The target is a stress protein from Staphylococcaceae: MKIKLLSATILSTTLLLTACGGNEGKNDAQTEQKQKEVTIDTLIKSFDDKGLSVKDVKKMSHEDFGPAPMKSKEAKQFVVEKDMNARLFYYDNENDLKEMKKYYDQLGKESAMLFSHTYAKGKFLIQANGSIDEKVFKKYTDVMDKEIK
The starting binder is a minibinder of 73 residues: SIYDLLKFDNDSEAVNFIRQLDKFVDYQIEKGKSTKKLQEDLIEIIDYFKENDGDPEKIAQLKEIYEKAAKAQ

The predicted pose of the binder on its target:
């Protein structure tokens, strides 16, 4: 003896919009255009476009940070010359950026061996090995000044 | 003091730090730069590792970097 359950399907009434919207039809569907945003990757491309060395770009590991604070949202490093690196950091929190810059600047004050070049613009920090010539470092910071508002 | 600034979370950070010091010293020698300040800084770093790590392999590596810097003087 088979019992069939009849399920009552309630059809929702399709609401017809009774308002005839007089649309002028002059508005093309606006394509959402992403504004060109500055990122670590776009900055590295800008360095490369200017003929600056950005060899062996990599995401920074725990080892790469060493004893430095790891509070950036993103961090990449690249080779500028020989085995001498620069590092580019992005921060959501500008106090964390200031902490990192202070850390590197304090290292350089305590030890000539641990000195590095640092520059902050907007939410970006660049740090470069202290053996890199200041004139070379300036070429990177000039690009940052141009690209970061 | 650098003692407050050199606090490693793990062994691989310390190993990488020593490797970066070695590369820096090599580059300064290649550029013909004085190594006198580097030698003084390396002594302080070696003392840090003796007191806070104690690994004879790391200390030996740092002493090799120091000797290289001293010979290039």
């Amino acid at each position: 003896m088979k019992i069939k359950l009849l399920s009552a399907t309630i059809l929702s009434t399709t609401l017809l919009l009774t308002a005839c919207g007089g649309n002028e039809g002059k508005n093309d569907a606006q394509t959402e255009q992403k504004q060109k945003e500055v990122t670590i990757d776009t900055l590295i491309k800008s360095f490369d476009d200017k003929g600056l060395s950005v060899k062996d770009v990599k995401k920074m590991s725990h080892e790469d940070f060493g004893p430095a604070p790891m509070k950036s949202k993103e961090a990449k490093q690249f080779v500028v010359e020989k085995d001498m690196n620069a590092r580019l950091f992005y921060y959501d929190n500008e106090n964390d950026l200031k902490e990192m810059k202070k850390y590197y600047d304090q290292l350089g004050k305590e030890s000539a061996m641990l000195f590095s070049h640092t520059y902050a613009k907007g939410k970006f920090l660049i740090q470069a090995n202290g053996s890199i010539d200041e004139k070379v470092f300036k070429k990177y910071t000039d690009v940052m000044d141009k690209e970061i508002k | 003091s650098i003692y407050d600034l050199l606090k490693f979370d793990n062994d691989s950070e310390a190993v990488n730090f020593i490797r970066q010091l070695d590369k820096f010293v090599d580059y300064q020698i290649e550029k013909g730069k004085s190594t006198k300040k580097l030698q003084e800084d390396l002594i302080e770093i070696i003392d840090y590792f003796k007191e806070n790590d104690g690994d004879p392999e790391k200390i030996a590596q740092l002493k090799e970097i120091y000797e290289k810097a001293a010979k290039a003087q």
Nothing here has been tested at the bench; the structures and every effect on binding are computed by a model.

The first design carries S12G. The template here is the starting binder, in which S12 sits on helix 1 and packs against the target's E63. With glycine in its place, predicted binding is much weaker, and the template is kept. The model no longer places the binder with any confidence, so there are no new contacts to read. Glycine has no side chain and tends to loosen a helix, which may be part of the cause.

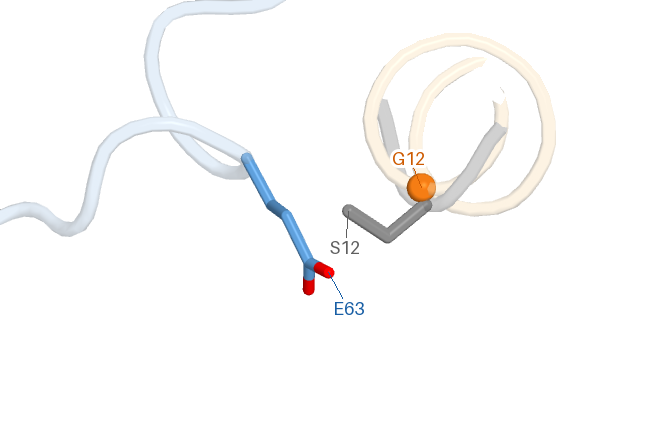
Close-up of S12G beside target residue E63, with the old side chain in gray, the new one in orange and the target in blue. Throughout, dashed lines are the polar contacts of just the one model drawn; the text follows the consensus of the predictions, so the two can differ.

The next design carries F24E. F24, also on helix 1, packs on the target's M113 and S131. Predicted binding is weaker with the glutamate, so F24 stays. E24 only grazes M113, N129 and S131, and nearby the binder's Y27 loses both its hydrogen bond to the target's E81 and its packing there. The likely reason is that a charged side chain is a poor partner for the greasy M113, where an aromatic ring can pack.

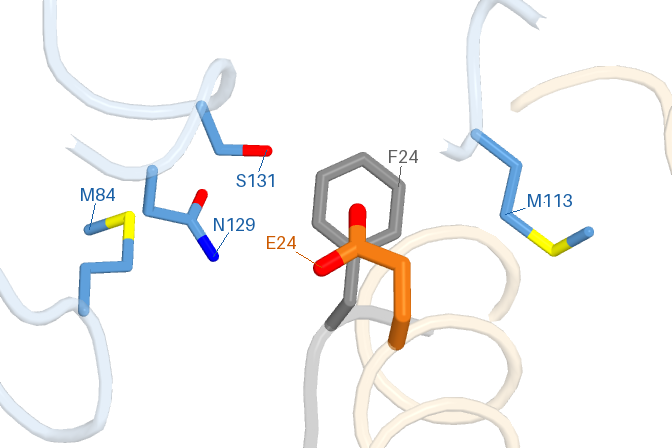
Close-up of F24E, with target residues M84, M113, N129 and S131.

I45R alters helix 2, where I45 makes only slight contact with the target's M113. The replacement leaves predicted binding much weaker, and the template is unchanged. No reliable placement of the binder comes out of the model. A long, charged arginine probably suits the neighborhood of M113 less well than isoleucine does, but so light a contact does not by itself account for so large a loss.

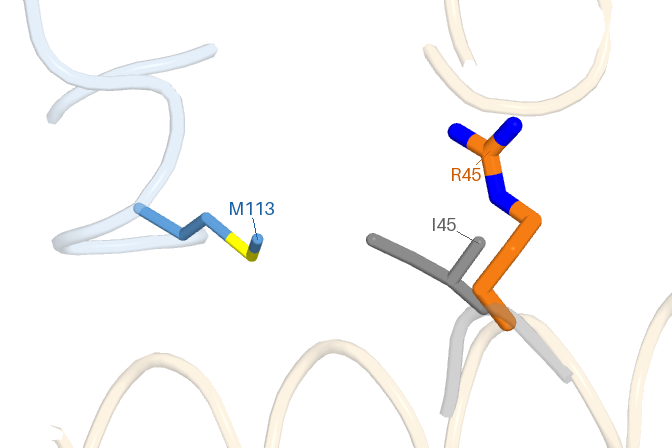
Close-up of I45R, laid onto the earlier design's pose, with target residue M113.

Two replacements come together in the following design, L5F and K23A. L5 lies in the loop before helix 1; its backbone hydrogen bonds to the target's Y103, and its side chain packs among Y103, Q106 and L107. K23, on helix 1, packs on the target's D83. Predicted binding is much weaker for the pair, and neither is carried forward. The pose is too uncertain to show where F5 or A23 would go. The larger ring at position 5 may not fit, and alanine gives up a positive charge near D83, but the design cannot say which change matters more.

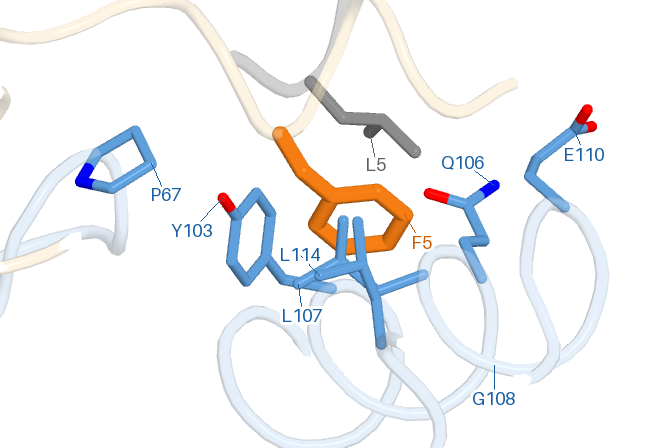
Close-up of L5F, laid onto the earlier design's pose, with target residues P67, Y103, Q106, L107, G108, E110 and L114.

K7Q and N16Y are also made as a pair. K7, in the first loop, lightly touches the target's P67. N16, on helix 1, packs on E63, and its side chain hydrogen bonds to that residue's backbone. Together the replacements make predicted binding much weaker, so the template keeps K7 and N16. Q7 touches P67 as lightly as before. Y16 packs on the target's E63 and D64 and hydrogen bonds to R87, yet the binder's F24 loses its packing on S131 and Y27 its packing on E81. Perhaps the bulk of tyrosine disturbs the fit of the helix, at a cost its new contacts do not repay.

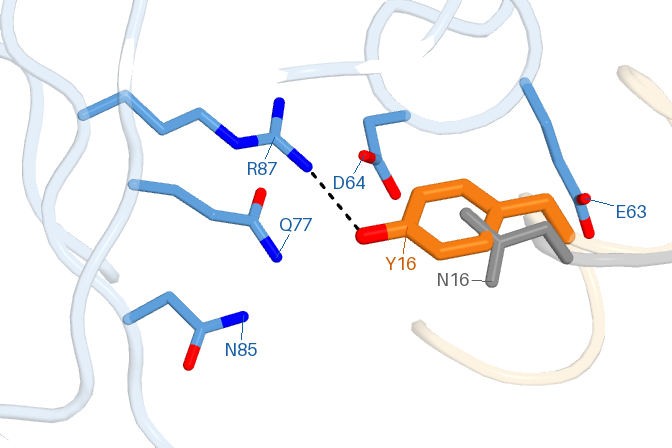
Close-up of N16Y, with target residues E63, D64, Q77, N85 and R87.

In another double design, E30R and D41V, both old residues are acidic. E30, on helix 1, forms a salt bridge with the target's K82. D41, on helix 2, packs on S111 and M113, and its side chain hydrogen bonds to S111 and to the backbone of A112 and M113. Predicted binding falls a long way, and both acids stay in the template. The model offers no dependable pose. Arginine would put like charge near K82, and valine cannot form D41's hydrogen bonds; either could plausibly hurt, and their shares remain unknown.

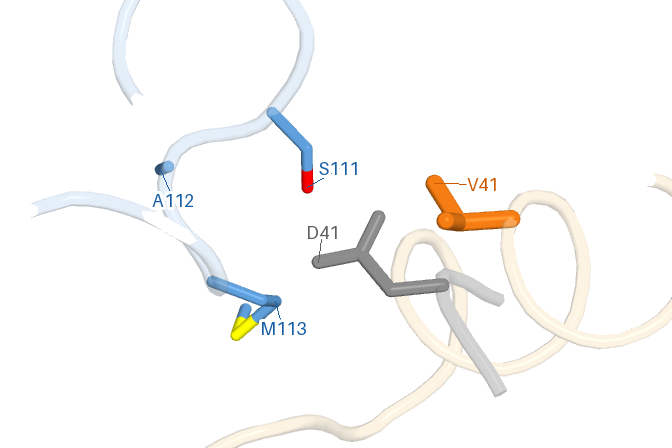
Close-up of D41V, with target residues S111, A112 and M113.

K37F changes a helix 2 residue that makes only glancing contact with the target's A112. The phenylalanine design has much weaker predicted binding, and K37 is retained. Once more the binder has no trustworthy placement. Trading a charged side chain for a large greasy one is a drastic change, but the slight contact at A112 does not explain the size of the drop.

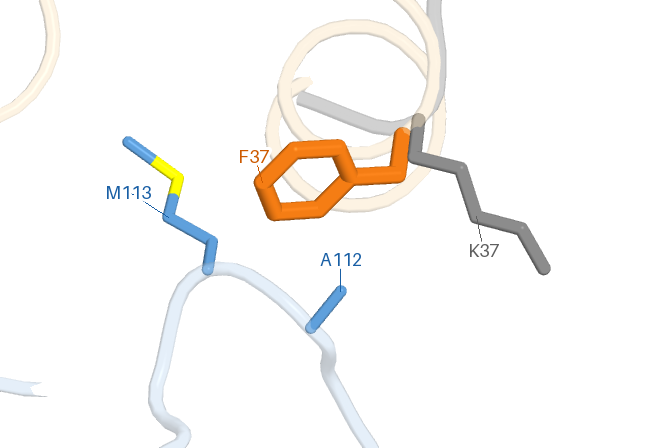
Close-up of K37F, laid onto the earlier design's pose, with target residues A112 and M113.

F24Y returns to the helix 1 position whose phenylalanine packs on the target's M113 and S131. It adds only a hydroxyl group to the ring. Against this template, predicted binding is much weaker, and F24 remains. Y24 still packs on M113 but no longer on S131, while the binder's Y27 loses its packing on E81. The aromatic ring is preserved, so the lost contacts around it may matter more than the ring itself; why one hydroxyl should cost so much is not clear from them.

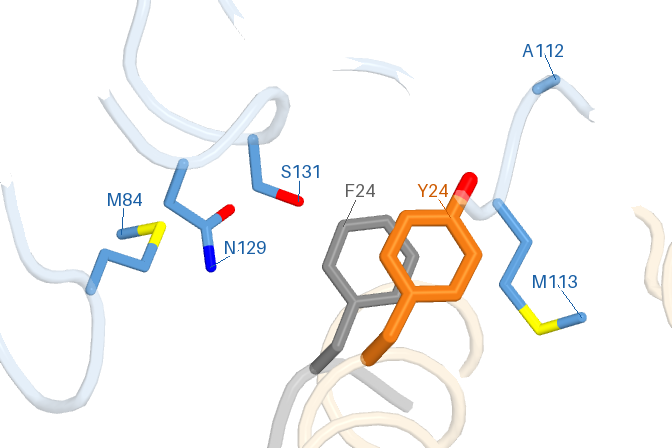
Close-up of F24Y, with target residues M84, A112, M113, N129 and S131.

The next pair, L6Q and K7R, sits in the first loop. L6 brushes the target's P67, L107 and L114, and K7 brushes P67. The combined design shows much weaker predicted binding, leaving the template as it was. Its pose is not reliable enough to give contacts for Q6 or R7. A polar glutamine is probably less at home than leucine near P67, L107 and L114, although the arginine, which keeps the charge of lysine, cannot be cleared of blame.

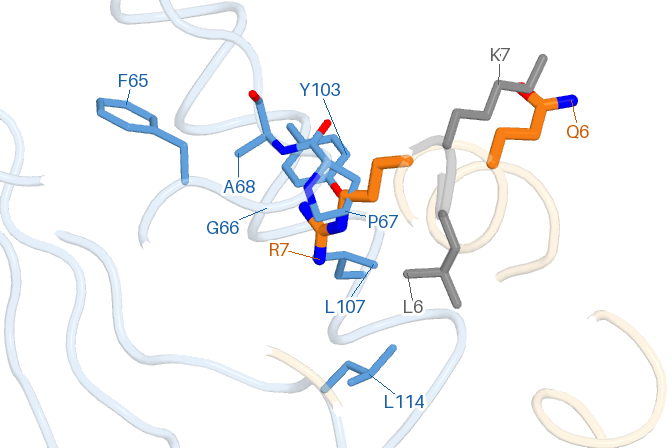
Close-up of L6Q and K7R, laid onto the earlier design's pose, with target residues F65, G66, P67, A68, Y103, L107 and L114.

E13Q is a replacement near the start of helix 1, where E13 packs on the target's H62 and G66. Predicted binding is stronger, and Q13 enters the template. The glutamine keeps the packing, and its side chain adds hydrogen bonds to H62 and to the backbone of H62 and G66. The binder's D9 also gains a hydrogen bond to H62, while I2 stops packing on E110. A neutral amide can hydrogen bond without placing a negative charge close to the target's acidic E63, which may be why it does better here.

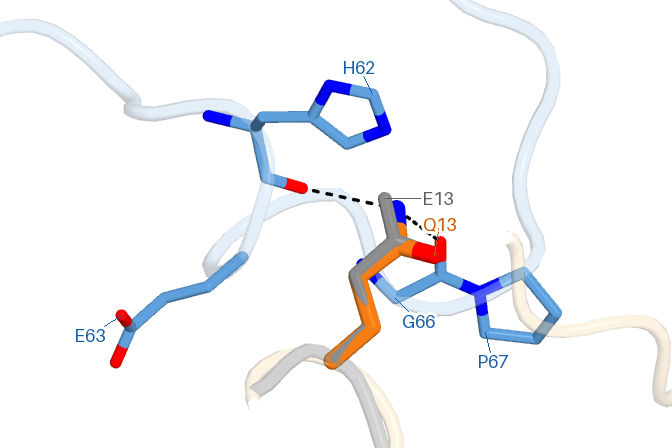
Close-up of E13Q, with target residues H62, E63, G66 and P67.

F24Y is now made again, this time on the template that carries Q13. As before, F24 packs on the target's M113 and S131. In this setting predicted binding is stronger, and Y24 joins Q13 in the template. The tyrosine packs on M113, N129 and S131, so it keeps both earlier partners and adds one. The same replacement did badly beside E13, so its value seems to depend on how the rest of the binder sits; the contacts do not show how position 13 makes the difference.

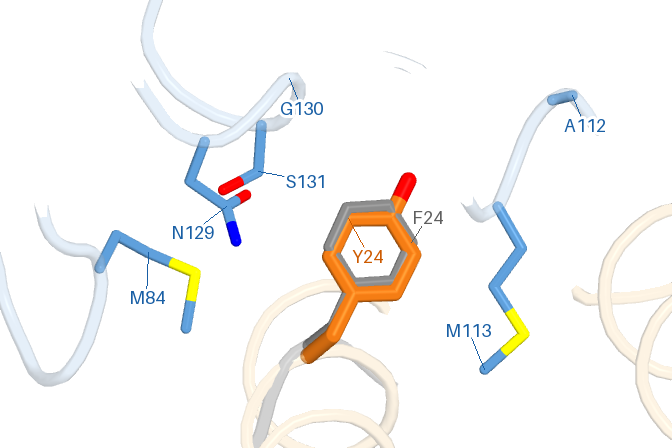
Close-up of F24Y, with target residues M84, A112, M113, N129, G130 and S131.

L21M and K23R fall close together on helix 1. L21 packs on the target's M113, and K23 packs on D83. With both replaced, predicted binding is much weaker, and the template keeps L21 and K23. M21 still packs on M113, but R23 has no lasting contact with the target. Farther along, Y24 loses S131, and Y27 loses its hydrogen bond and packing at E81. Arginine has the same charge as lysine, so charge alone does not seem enough at position 23; its different size and shape may matter, though L21M could contribute too.

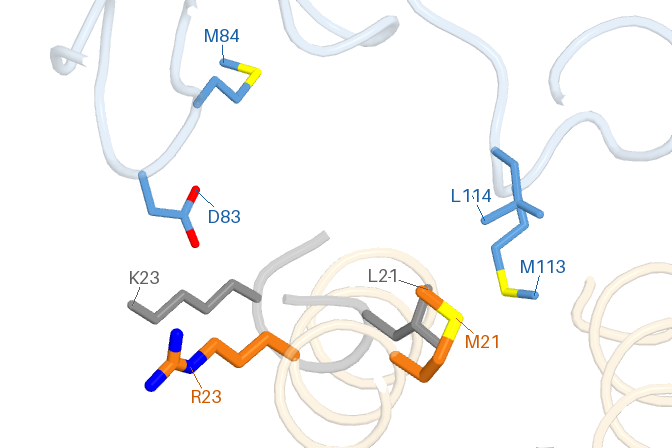
Close-up of L21M and K23R, with target residues D83, M84, M113 and L114.

Y3F and D9E both lie in the first loop, and in the template neither Y3 nor D9 holds a steady contact with the target. Predicted binding is stronger with the two together, and F3 and E9 are both carried forward. F3 still has no steady partner, and E9 just reaches the target's M70. Elsewhere the binder's L6 and F17 now pack on P67. That added greasy contact may help, but the gain cannot be assigned to either replacement.

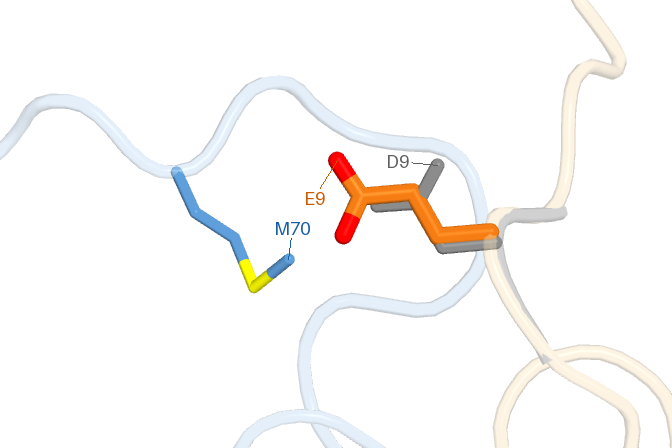
Close-up of D9E, with target residue M70.

E44D shortens an acidic side chain on helix 2, where E44 lightly touches the target's E110. Predicted binding is essentially unchanged, and the template keeps E44. D44 has no steady contact with the target. Since the charge is the same and the original touch was slight, little was probably at stake.

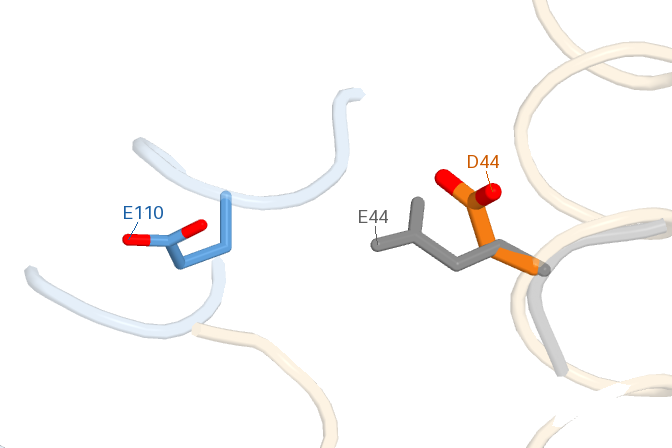
Close-up of E44D, with target residue E110.

S1G is paired with K23E. S1, at the start of the chain, just touches the target's E110, and K23 packs on D83. This design has much weaker predicted binding, so S1 and K23 remain. Neither new residue can be placed with confidence. Glutamate would set a negative charge near the negative D83, a likely source of trouble, but the effect of S1G is not separated from it.

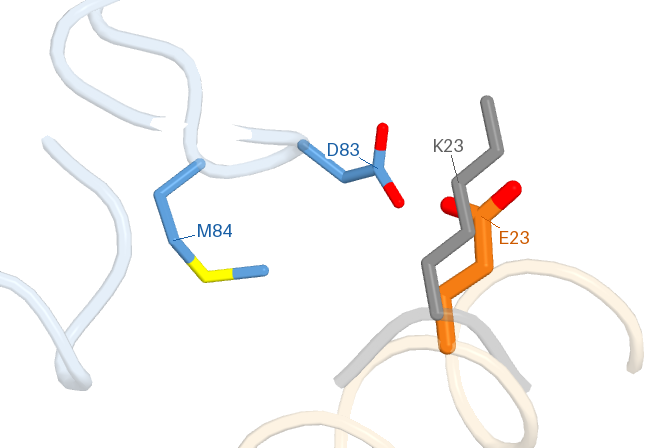
Close-up of K23E, with target residues D83 and M84.

N10D and S12A are introduced together. N10, in the first loop, has no steady contact with the target, and S12, on helix 1, lightly touches E63. Predicted binding is stronger, and D10 and A12 enter the template. D10 packs on the target's H62 and hydrogen bonds to it; E9 also packs there, and Q13 hydrogen bonds to the same histidine. A12 touches E63 as lightly as S12 did, while N16 loses its hydrogen bond to the E63 backbone. The polar contact between D10 and H62 is a plausible source of the gain, though S12A is not tested apart from it.

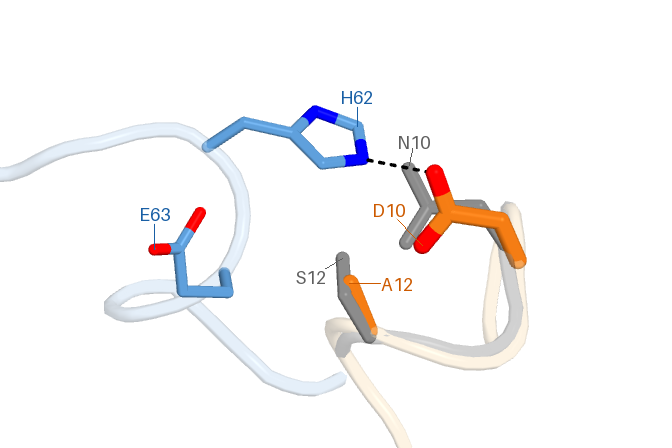
Close-up of N10D and S12A, with target residues H62 and E63.

This last design is the best overall, with much stronger predicted binding than the starting binder. It differs from that binder by Y3F, D9E, N10D, S12A, E13Q and F24Y: SIFDLLKFEDDAQAVNFIRQLDKYVDYQIEKGKSTKKLQEDLIEIIDYFKENDGDPEKIAQLKEIYEKAAKAQ

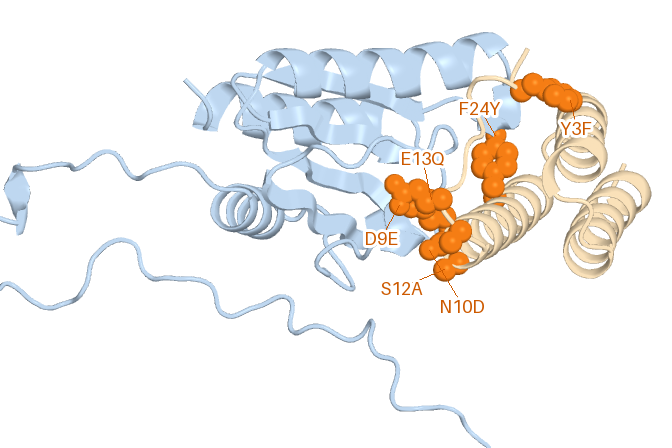
The whole complex, with the target in pale blue, the binder in pale orange and the changed side chains as orange spheres.

The predictions favor a binder that meets this target with a greasy center and a polar, charge-matched rim. At the center is the target's M113, packed by L21, Y24, L38 and L42. Position 24 needs an aromatic side chain: glutamate weakens predicted binding, and tyrosine helps only with Q13 in place. Y27 is never replaced, but it loses its packing on E81 in several of the weaker designs, so that contact looks worth protecting.

Around H62, polar side chains do well. Q13 is favored over glutamate, and D10 is favored too, though only as tested with A12. At position 12, glycine is to be avoided, while alanine is accepted in that same pairing. N16 is best left alone, since tyrosine there, tested with K7Q, goes with a large loss.

In the first loop, leucines at positions 5 and 6 fit the surface around P67, Y103 and L107; phenylalanine at 5 and glutamine at 6 each appear in much weaker designs, always with a second change. Charge should oppose charge at the rim: E30 faces K82, and K23 faces D83. Alanine, arginine and glutamate at position 23 all accompany large losses, each beside another replacement, so lysine is the safer choice. D41 deserves to stay for its hydrogen bonds at S111, A112 and M113, although its only replacement is tested alongside E30R.

Light contact is no license for drastic change. K37F and I45R both cost a great deal in the predictions, whereas the mild E44D costs almost nothing.